The starting design was a 70-residue minibinder with two helices, set against a globin domain-containing protein from Pseudoalteromonas.

Target: MSLSTAQKRLLQQNIKHLKPNFHQFTLQFHTLANKHSLHMTLPSQESINRRSYLLFCALNKVVMHLDDLKQVTPFIEYLANNLSFLNVTSQDIDNLTNAFMKTVESMQEPMSEQLKDAWQLATRLFANIVKCYLFSYSNVIPLQDNFAVRRTS

Starting binder: MRKEKKMTIEEAIEQLEITIKFLNELLKEYDEYKKNGEAGGMTKEEFLEVLFEILETTVENIIERLKLNE

Computed backbone of the complex, before any changes:
Amino acid sequence: MSLSTAQKRLLQQNIKHLKPNFHQFTLQFHTLANKHSLHMTLPSQESINRRSYLLFCALNKVVMHLDDLKQVTPFIEYLANNLSFLNVTSQDIDNLTNAFMKTVESMQEPMSEQLKDAWQLATRLFANIVKCYLFSYSNVIPLQDNFAVRRTS
Amino acid sequence: MRKEKKMTIEEAIEQLEITIKFLNELLKEYDEYKKNGEAGGMTKEEFLEVLFEILETTVENIIERLKLNE
Repeated sequence: MSLSTAQKRLLQQNIKHLKPNFHQFTLQFHTLANKHSLHMTLPSQESINRRSYLLFCALNKVVMHLDDLKQVTPFIEYLANNLSFLNVTSQDIDNLTNAFMKTVESMQEPMSEQLKDAWQLATRLFANIVKCYLFSYSNVIPLQDNFAVRRTS
Repeated sequence: MRKEKKMTIEEAIEQLEITIKFLNELLKEYDEYKKNGEAGGMTKEEFLEVLFEILETTVENIIERLKLNE
């Protein structure tokens, strides 16, 4: 599954609007994530906020490579390893994805339906890849095997 | 579902090249953010520690997969 060229363009333009306030983005994300009954150990708000621009850089690279996610494999593997250390479950990933979507919505003027759909699709794609790394789902091609452009080997 | 996957030398080279490119781009972006006052509370030292951890993870995964060829 991949996003259309128009959807990728919308995301690439929209992410520029998140950059100036990404510290606030990470604070809001943690607040919304912390409202769930997560099984994982959620890092402190301060820890996540200190990493805000690293997280922005990673998000930006994911958005720029949505049709070839092997280019961000190093980040995905690093993220998955850290989540595994924190005892993440599949349900935790769903709840974190929901918190991310609500954060994007809260940080912007009313989002167009097209922009909302684009973010929903991108976040679902990314979440599925992370779940594959963590839980070995058979319906997702591992990124080290050129996941974005190949079938499961 | 998930099988243990051997890694060819060509695949290992590709993953290392991707990782080096990724890390260099992150470092450049951090320098730009710091110049623009956007780096937040993360020091350059902390940022480099994260880049090293990313590299370490990649290298460990590659070694593990290459060892499956033995």

All structures and binding outcomes described here are computational predictions, and none was measured in a laboratory.

The binder's first helix laid I18 and F22 around target P74, with E14 and E25 forming salt bridges to target K70 and K61. Its second helix covered target L54, E77 and Y78, while the connecting loop reached target K19 and R51. Each mutant was built on the best design so far, the incumbent, and compared with it. Substitutions always refer to the binder.

The first mutant combined K21Y, M42Y and E53Y. K21 had grazed target Q71, M42 had rested on target R51 and L54, and E53 had hydrogen-bonded to target Y78. The mutant scored far below the incumbent. No reliable binding pose emerged, so crowding by the new rings is only a guess.

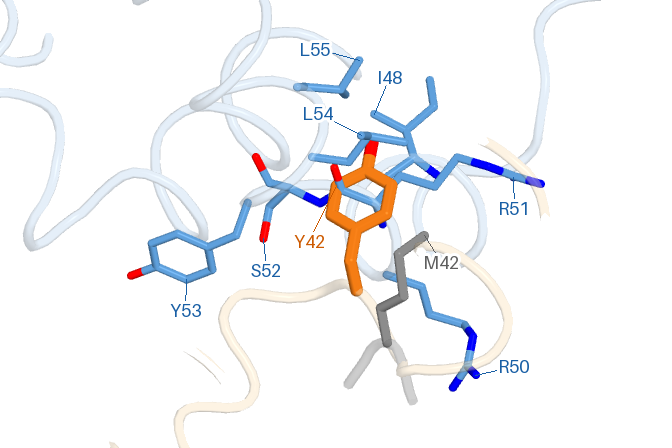
M42Y, laid onto the earlier pose near target R51 and L54, with the old side chain gray, the new one orange and target residues blue. Here and below, any dashes link polar atoms that lie close in one sampled model; the discussion ignores those that don't recur across predictions.

Next came Q15L, T19A and K21L. T19 had sat against target P74, while Q15 and K21 only brushed target T73 and Q71. The calculation disfavored the set. L15 packed against T73 and A19 still met P74, but L21 had no lasting contact, and binder Y33 let go of target K19, F56 and C57. These contacts leave the cause unclear.

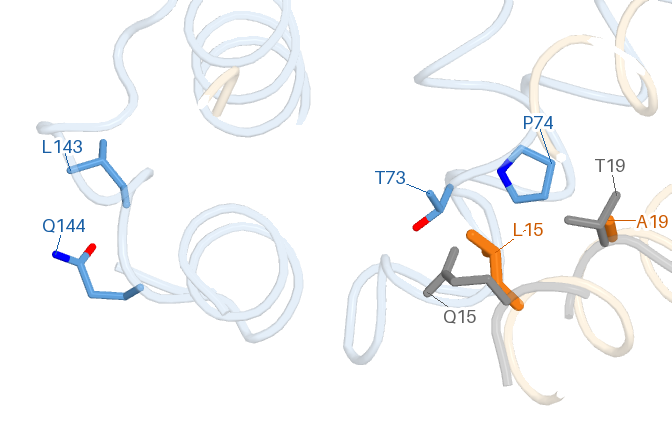
Q15L and T19A near target T73 and P74.

E25F replaced the glutamate paired with target K61 and was predicted to be severely damaging. The ring met target K61, P74 and F75, but the binder adopted a different pose. Exchanging a charge pair for a bulky hydrophobic group probably upset the fit.

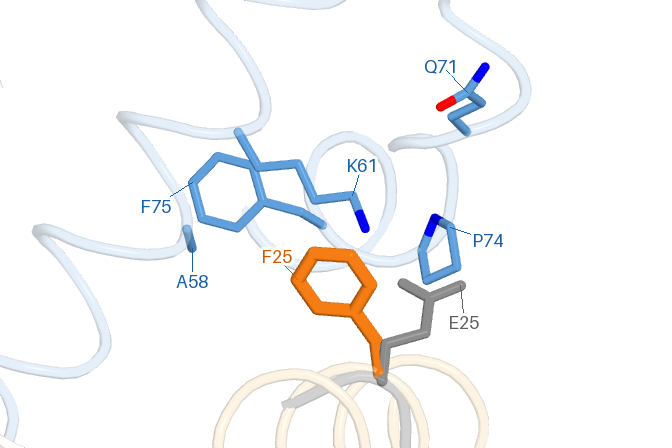
E25F near target K61, P74 and F75, with the old binder laid onto the new pose.

F22Y, F47M and E53P were tried together. F22 had nestled among target K61, V72, P74 and F75, F47 against target L54, and E53 against target Y78. The result was computed to be highly unfavorable. In a shifted pose, Y22 met P74, F75 and Y78, while M47 and P53 made little contact. Proline disrupts helical hydrogen bonding, making it a plausible, though unisolated, cause.

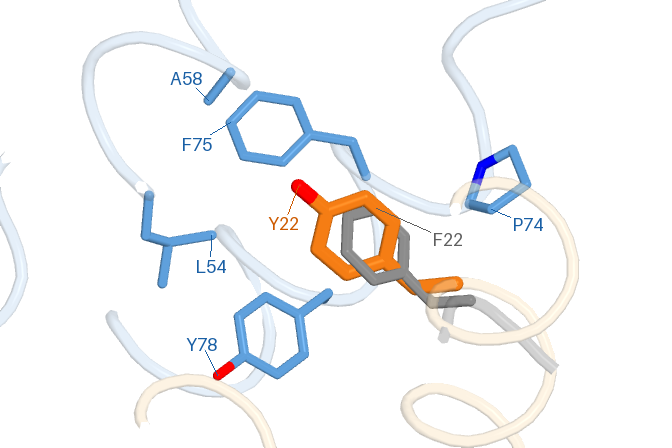
F22Y near target P74, F75 and Y78, with the old binder laid onto the new pose.

Another mutant carried A39V, F47I and R65M. A39 had skimmed target Y53, F47 had leaned on target L54, and R65 had no consistent partner. It scored far below the incumbent. I47 kept L54, V39 brushed target H23 and M65 stayed free, but the pose moved. The contacts do not reveal which substitution was responsible.

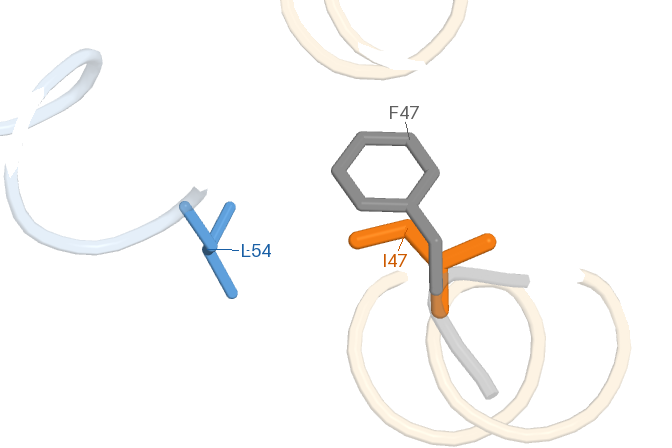
F47I beside target L54.

E60K reversed a charge that made no regular contact with the target. It was predicted to be tolerated, without a gain. The lysine found no partner either, presumably explaining the indifference.

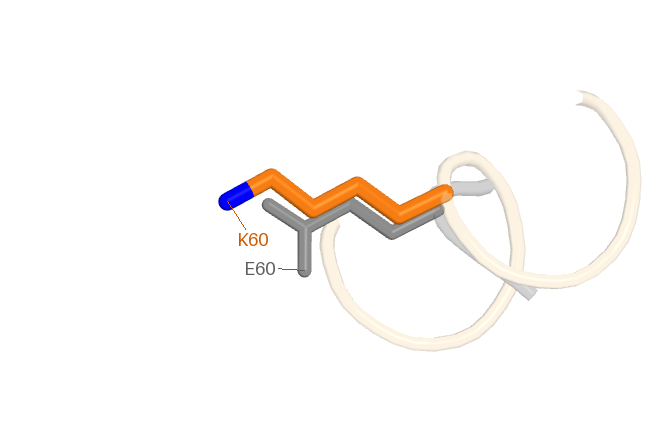
E60K, with no target residue close enough to draw.

E53Q removed the charge from the side chain hydrogen-bonded to target Y78. The mutant scored level with the incumbent. Glutamine lost the bond but still lay against the ring, suggesting that this bond was dispensable.

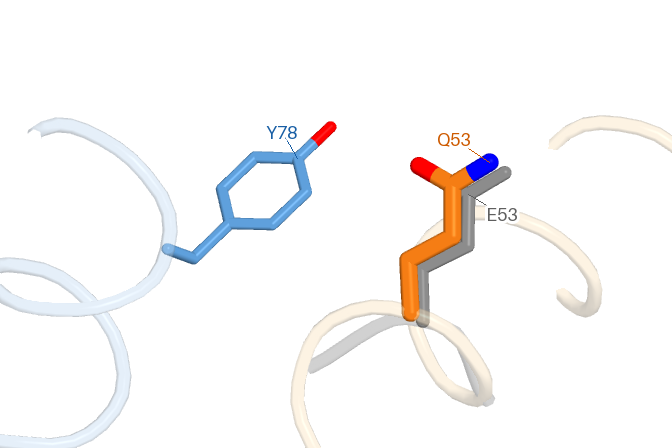
E53Q beside target Y78.

M1Y altered the binder's first residue, which had touched target Y137 and S138. The calculation had no clear preference. The tyrosine merely grazed target I141, so the original terminal contacts probably contributed little.

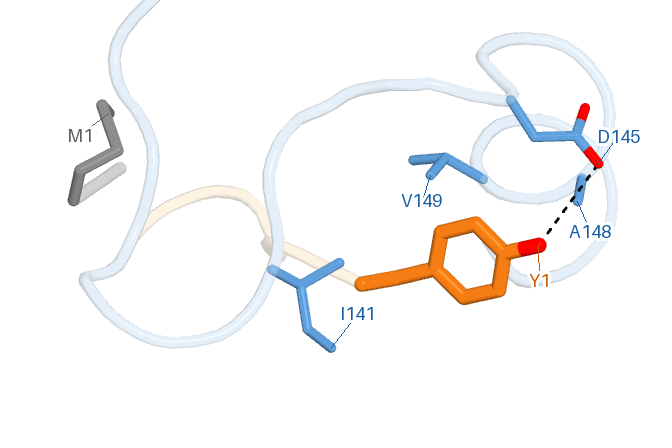
M1Y near target I141, with the old binder laid onto the new pose.

K5E, T57I and T58S followed. K5 had no stable contact, T57 had rested on target E77, and T58 had brushed target P74 and E77. This combination was predicted to be advantageous, and all three substitutions entered the new incumbent. I57 packed against target E77, Y78 and N81, E5 stayed free, and S58 skimmed E77. Binder E53 also moved its hydrogen bond from Y78 to target N82. Isoleucine's larger nonpolar surface beside the tyrosine ring is an attractive explanation, although it was never tested alone.

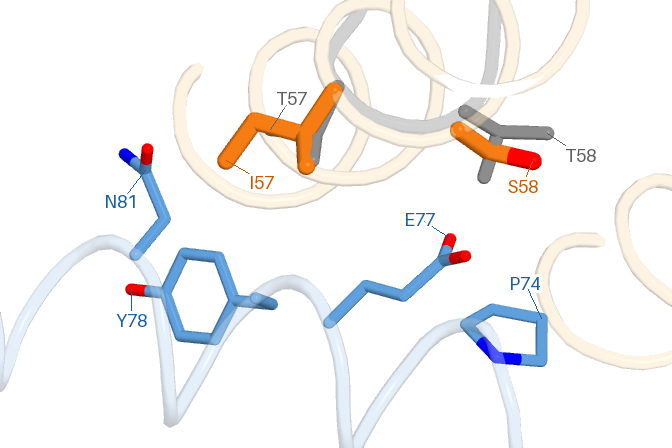
T57I and T58S near target P74, E77, Y78 and N81.

R2N shortened a side chain that had lain against target S136. The change was computed to be neutral. Asparagine made no lasting contact, while binder K3 and N61 picked up target Y133, hinting that contacts near the terminus were interchangeable.

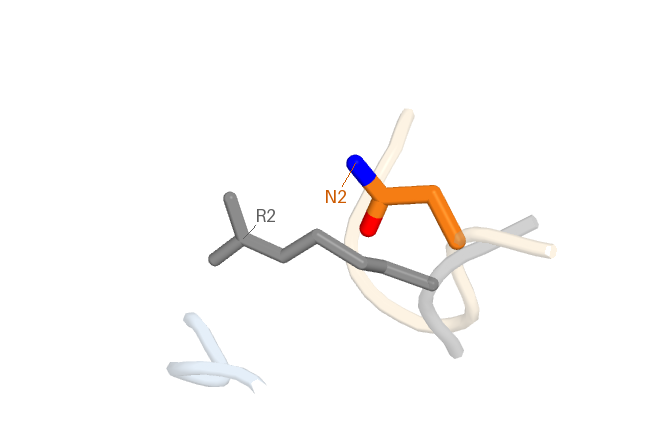
R2N, with the old binder laid onto the new pose and no target residue close enough to draw.

F22Y then returned alone, at a position touching target K61, P74 and F75. The mutant scored about the same as the incumbent. Tyrosine kept the same neighbors, so the site apparently had room for a hydroxyl. This pointed toward F47M or E53P in the earlier combination, though the background had since changed.

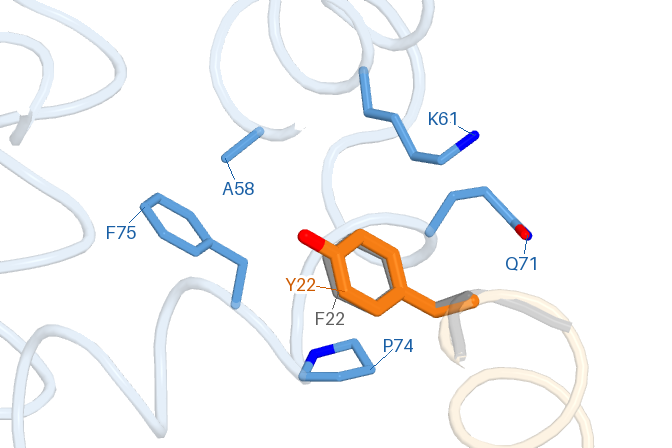
F22Y among target K61, P74 and F75.

G41D added a side chain to a loop residue whose backbone hydrogen-bonded to target R50. The calculation neither favored nor disfavored it. Aspartate preserved the bond and leaned on R50, but binder M42 lost target R51, perhaps offsetting any gain.

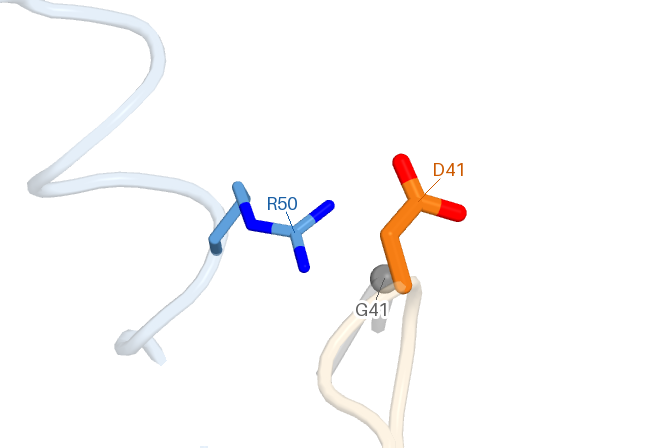
G41D beside target R50.

Y33D replaced a ring that had spanned target K19, Y53, F56 and C57. The calculation favored it, and it was carried into the new incumbent. D33 formed a salt bridge with K19 and hydrogen-bonded to Y53. Nearby, binder E29 also paired with K19, A39 settled against Y53, and the G40 backbone bonded to target H23, while G41 and M42 released target R50 and R51. A small acid probably suited the lysine and the tyrosine hydroxyl better, and may have let the loop resettle.

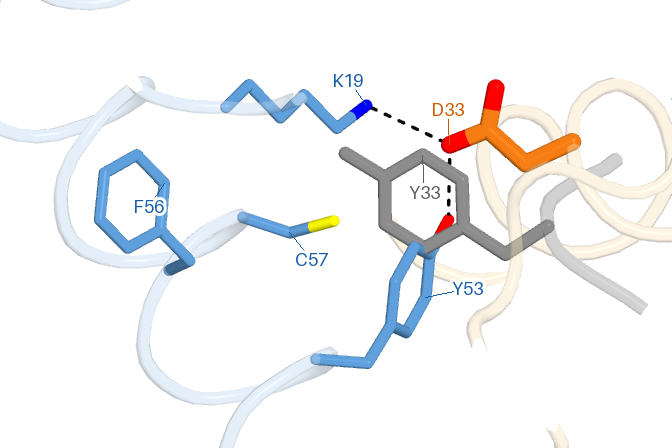
Y33D among target K19, Y53, F56 and C57.

K21Q changed the lysine that grazed target Q71. Its predicted effect was negligible. Glutamine made no sustained contact, consistent with a position at the margin of the interface.

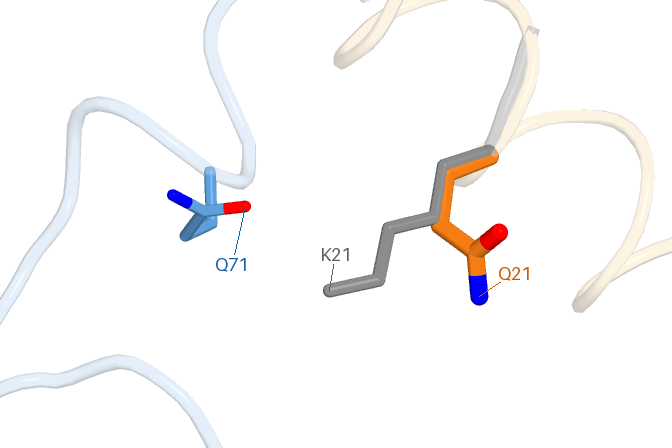
K21Q near target Q71.

E4K, Q15M and E29D came as a set. E4 had touched target Y137 and S138, Q15 had skimmed target T73, and E29 had paired with target K19 while resting on target C57. The mutant scored on a par with the incumbent. K4 came free and M15 packed against T73. D29 formed a salt bridge with target K61 and a backbone hydrogen bond to target Y53, so one lysine partner may have compensated for the other.

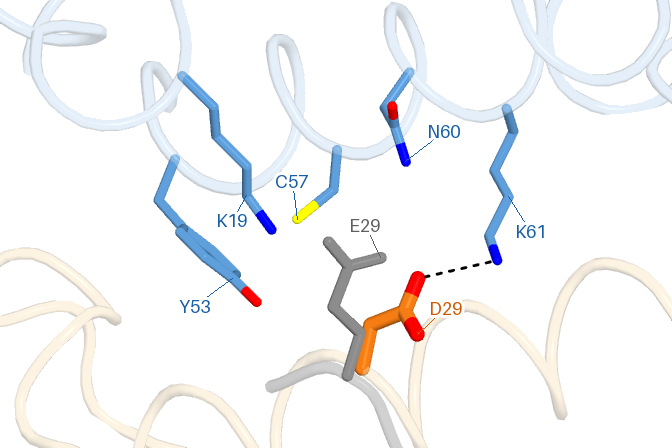
E29D near target K19, Y53, C57 and K61.

E4K and E29D, again altering the contacts with target Y137, S138, K19 and C57, were next joined by F52G, at a position with no regular target partner. The set was predicted to be tolerated, with no advantage. D29 repeated its switch to target K61, K4 and G52 stayed free, and binder E53 lost its bond to target N82. Glycine's tendency to loosen helices had no evident cost here.

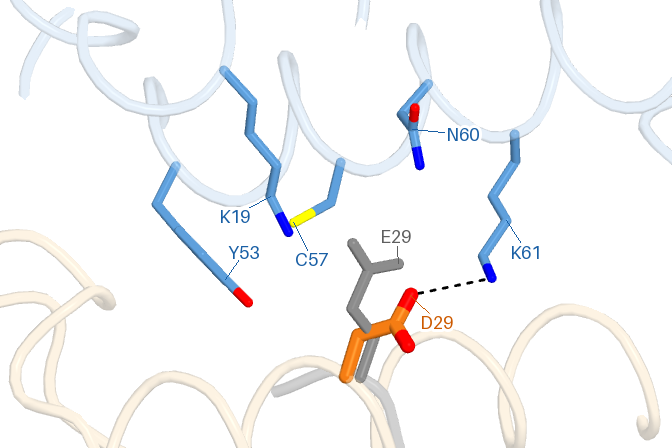
E29D near target K19, Y53, N60 and K61.

V50G removed a side chain seated against target R51, L54 and Y78. The calculation found little difference. Glycine only brushed L54, binder M42 and L51 lost that residue too, and binder E29 took over the target K61 salt bridge from E25. The contacts do not explain why so much lost packing was tolerated.

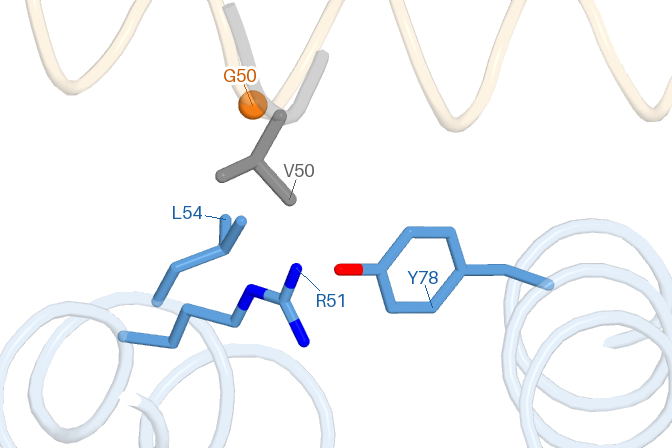
V50G near target R51, L54 and Y78.

E4A, I18Y and F47W were also combined. E4 had touched target Y137 and S138, I18 target K70, Q71 and P74, and F47 target Y53 and L54. The mutant was computed to be unfavorable. A4 came free, Y18 lost P74, and W47 extended to target C57, which binder L26 and E29 released. E29 also switched from target K19 to K61. Either larger ring may have disturbed the packing, but neither was isolated.

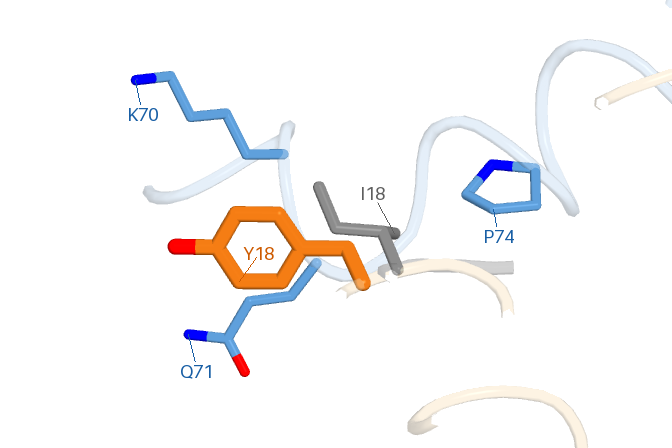
I18Y near target K70, Q71 and P74.

The best design overall carried K5E, Y33D, T57I and T58S. It scored far above the start, with a confidently predicted interface.

Final binder: MRKEEKMTIEEAIEQLEITIKFLNELLKEYDEDKKNGEAGGMTKEEFLEVLFEILEISVENIIERLKLNE

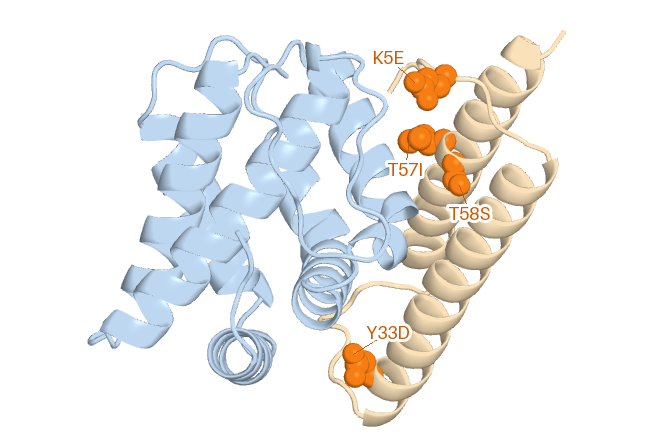
The final complex, with the target pale blue, the binder pale orange and side chains that differ from the start as orange spheres.

Against this target, the predictions favored a nonpolar center bordered by acids. Binder I18 and an aromatic ring at 22, either phenylalanine or tyrosine, covered the patch around target P74. F47 lay on target Y53 and L54, while I54 and I57 covered target Y78, with I57 supported only as part of a combination. At the border, binder E14 met target K70, E25 met target K61, and E29 and D33 met target K19. The clearest single preference was for aspartate over tyrosine at 33.

Binder positions 1, 2, 21, 41, 50 and 60 accepted the replacements tried singly, as did 53 with glutamine. The predictions argued most directly against phenylalanine in place of the acid at 25. They also urged caution with proline or tyrosine at 53, tyrosine at 18 or 42, and replacements for F47, although each of those was disfavored only alongside other substitutions.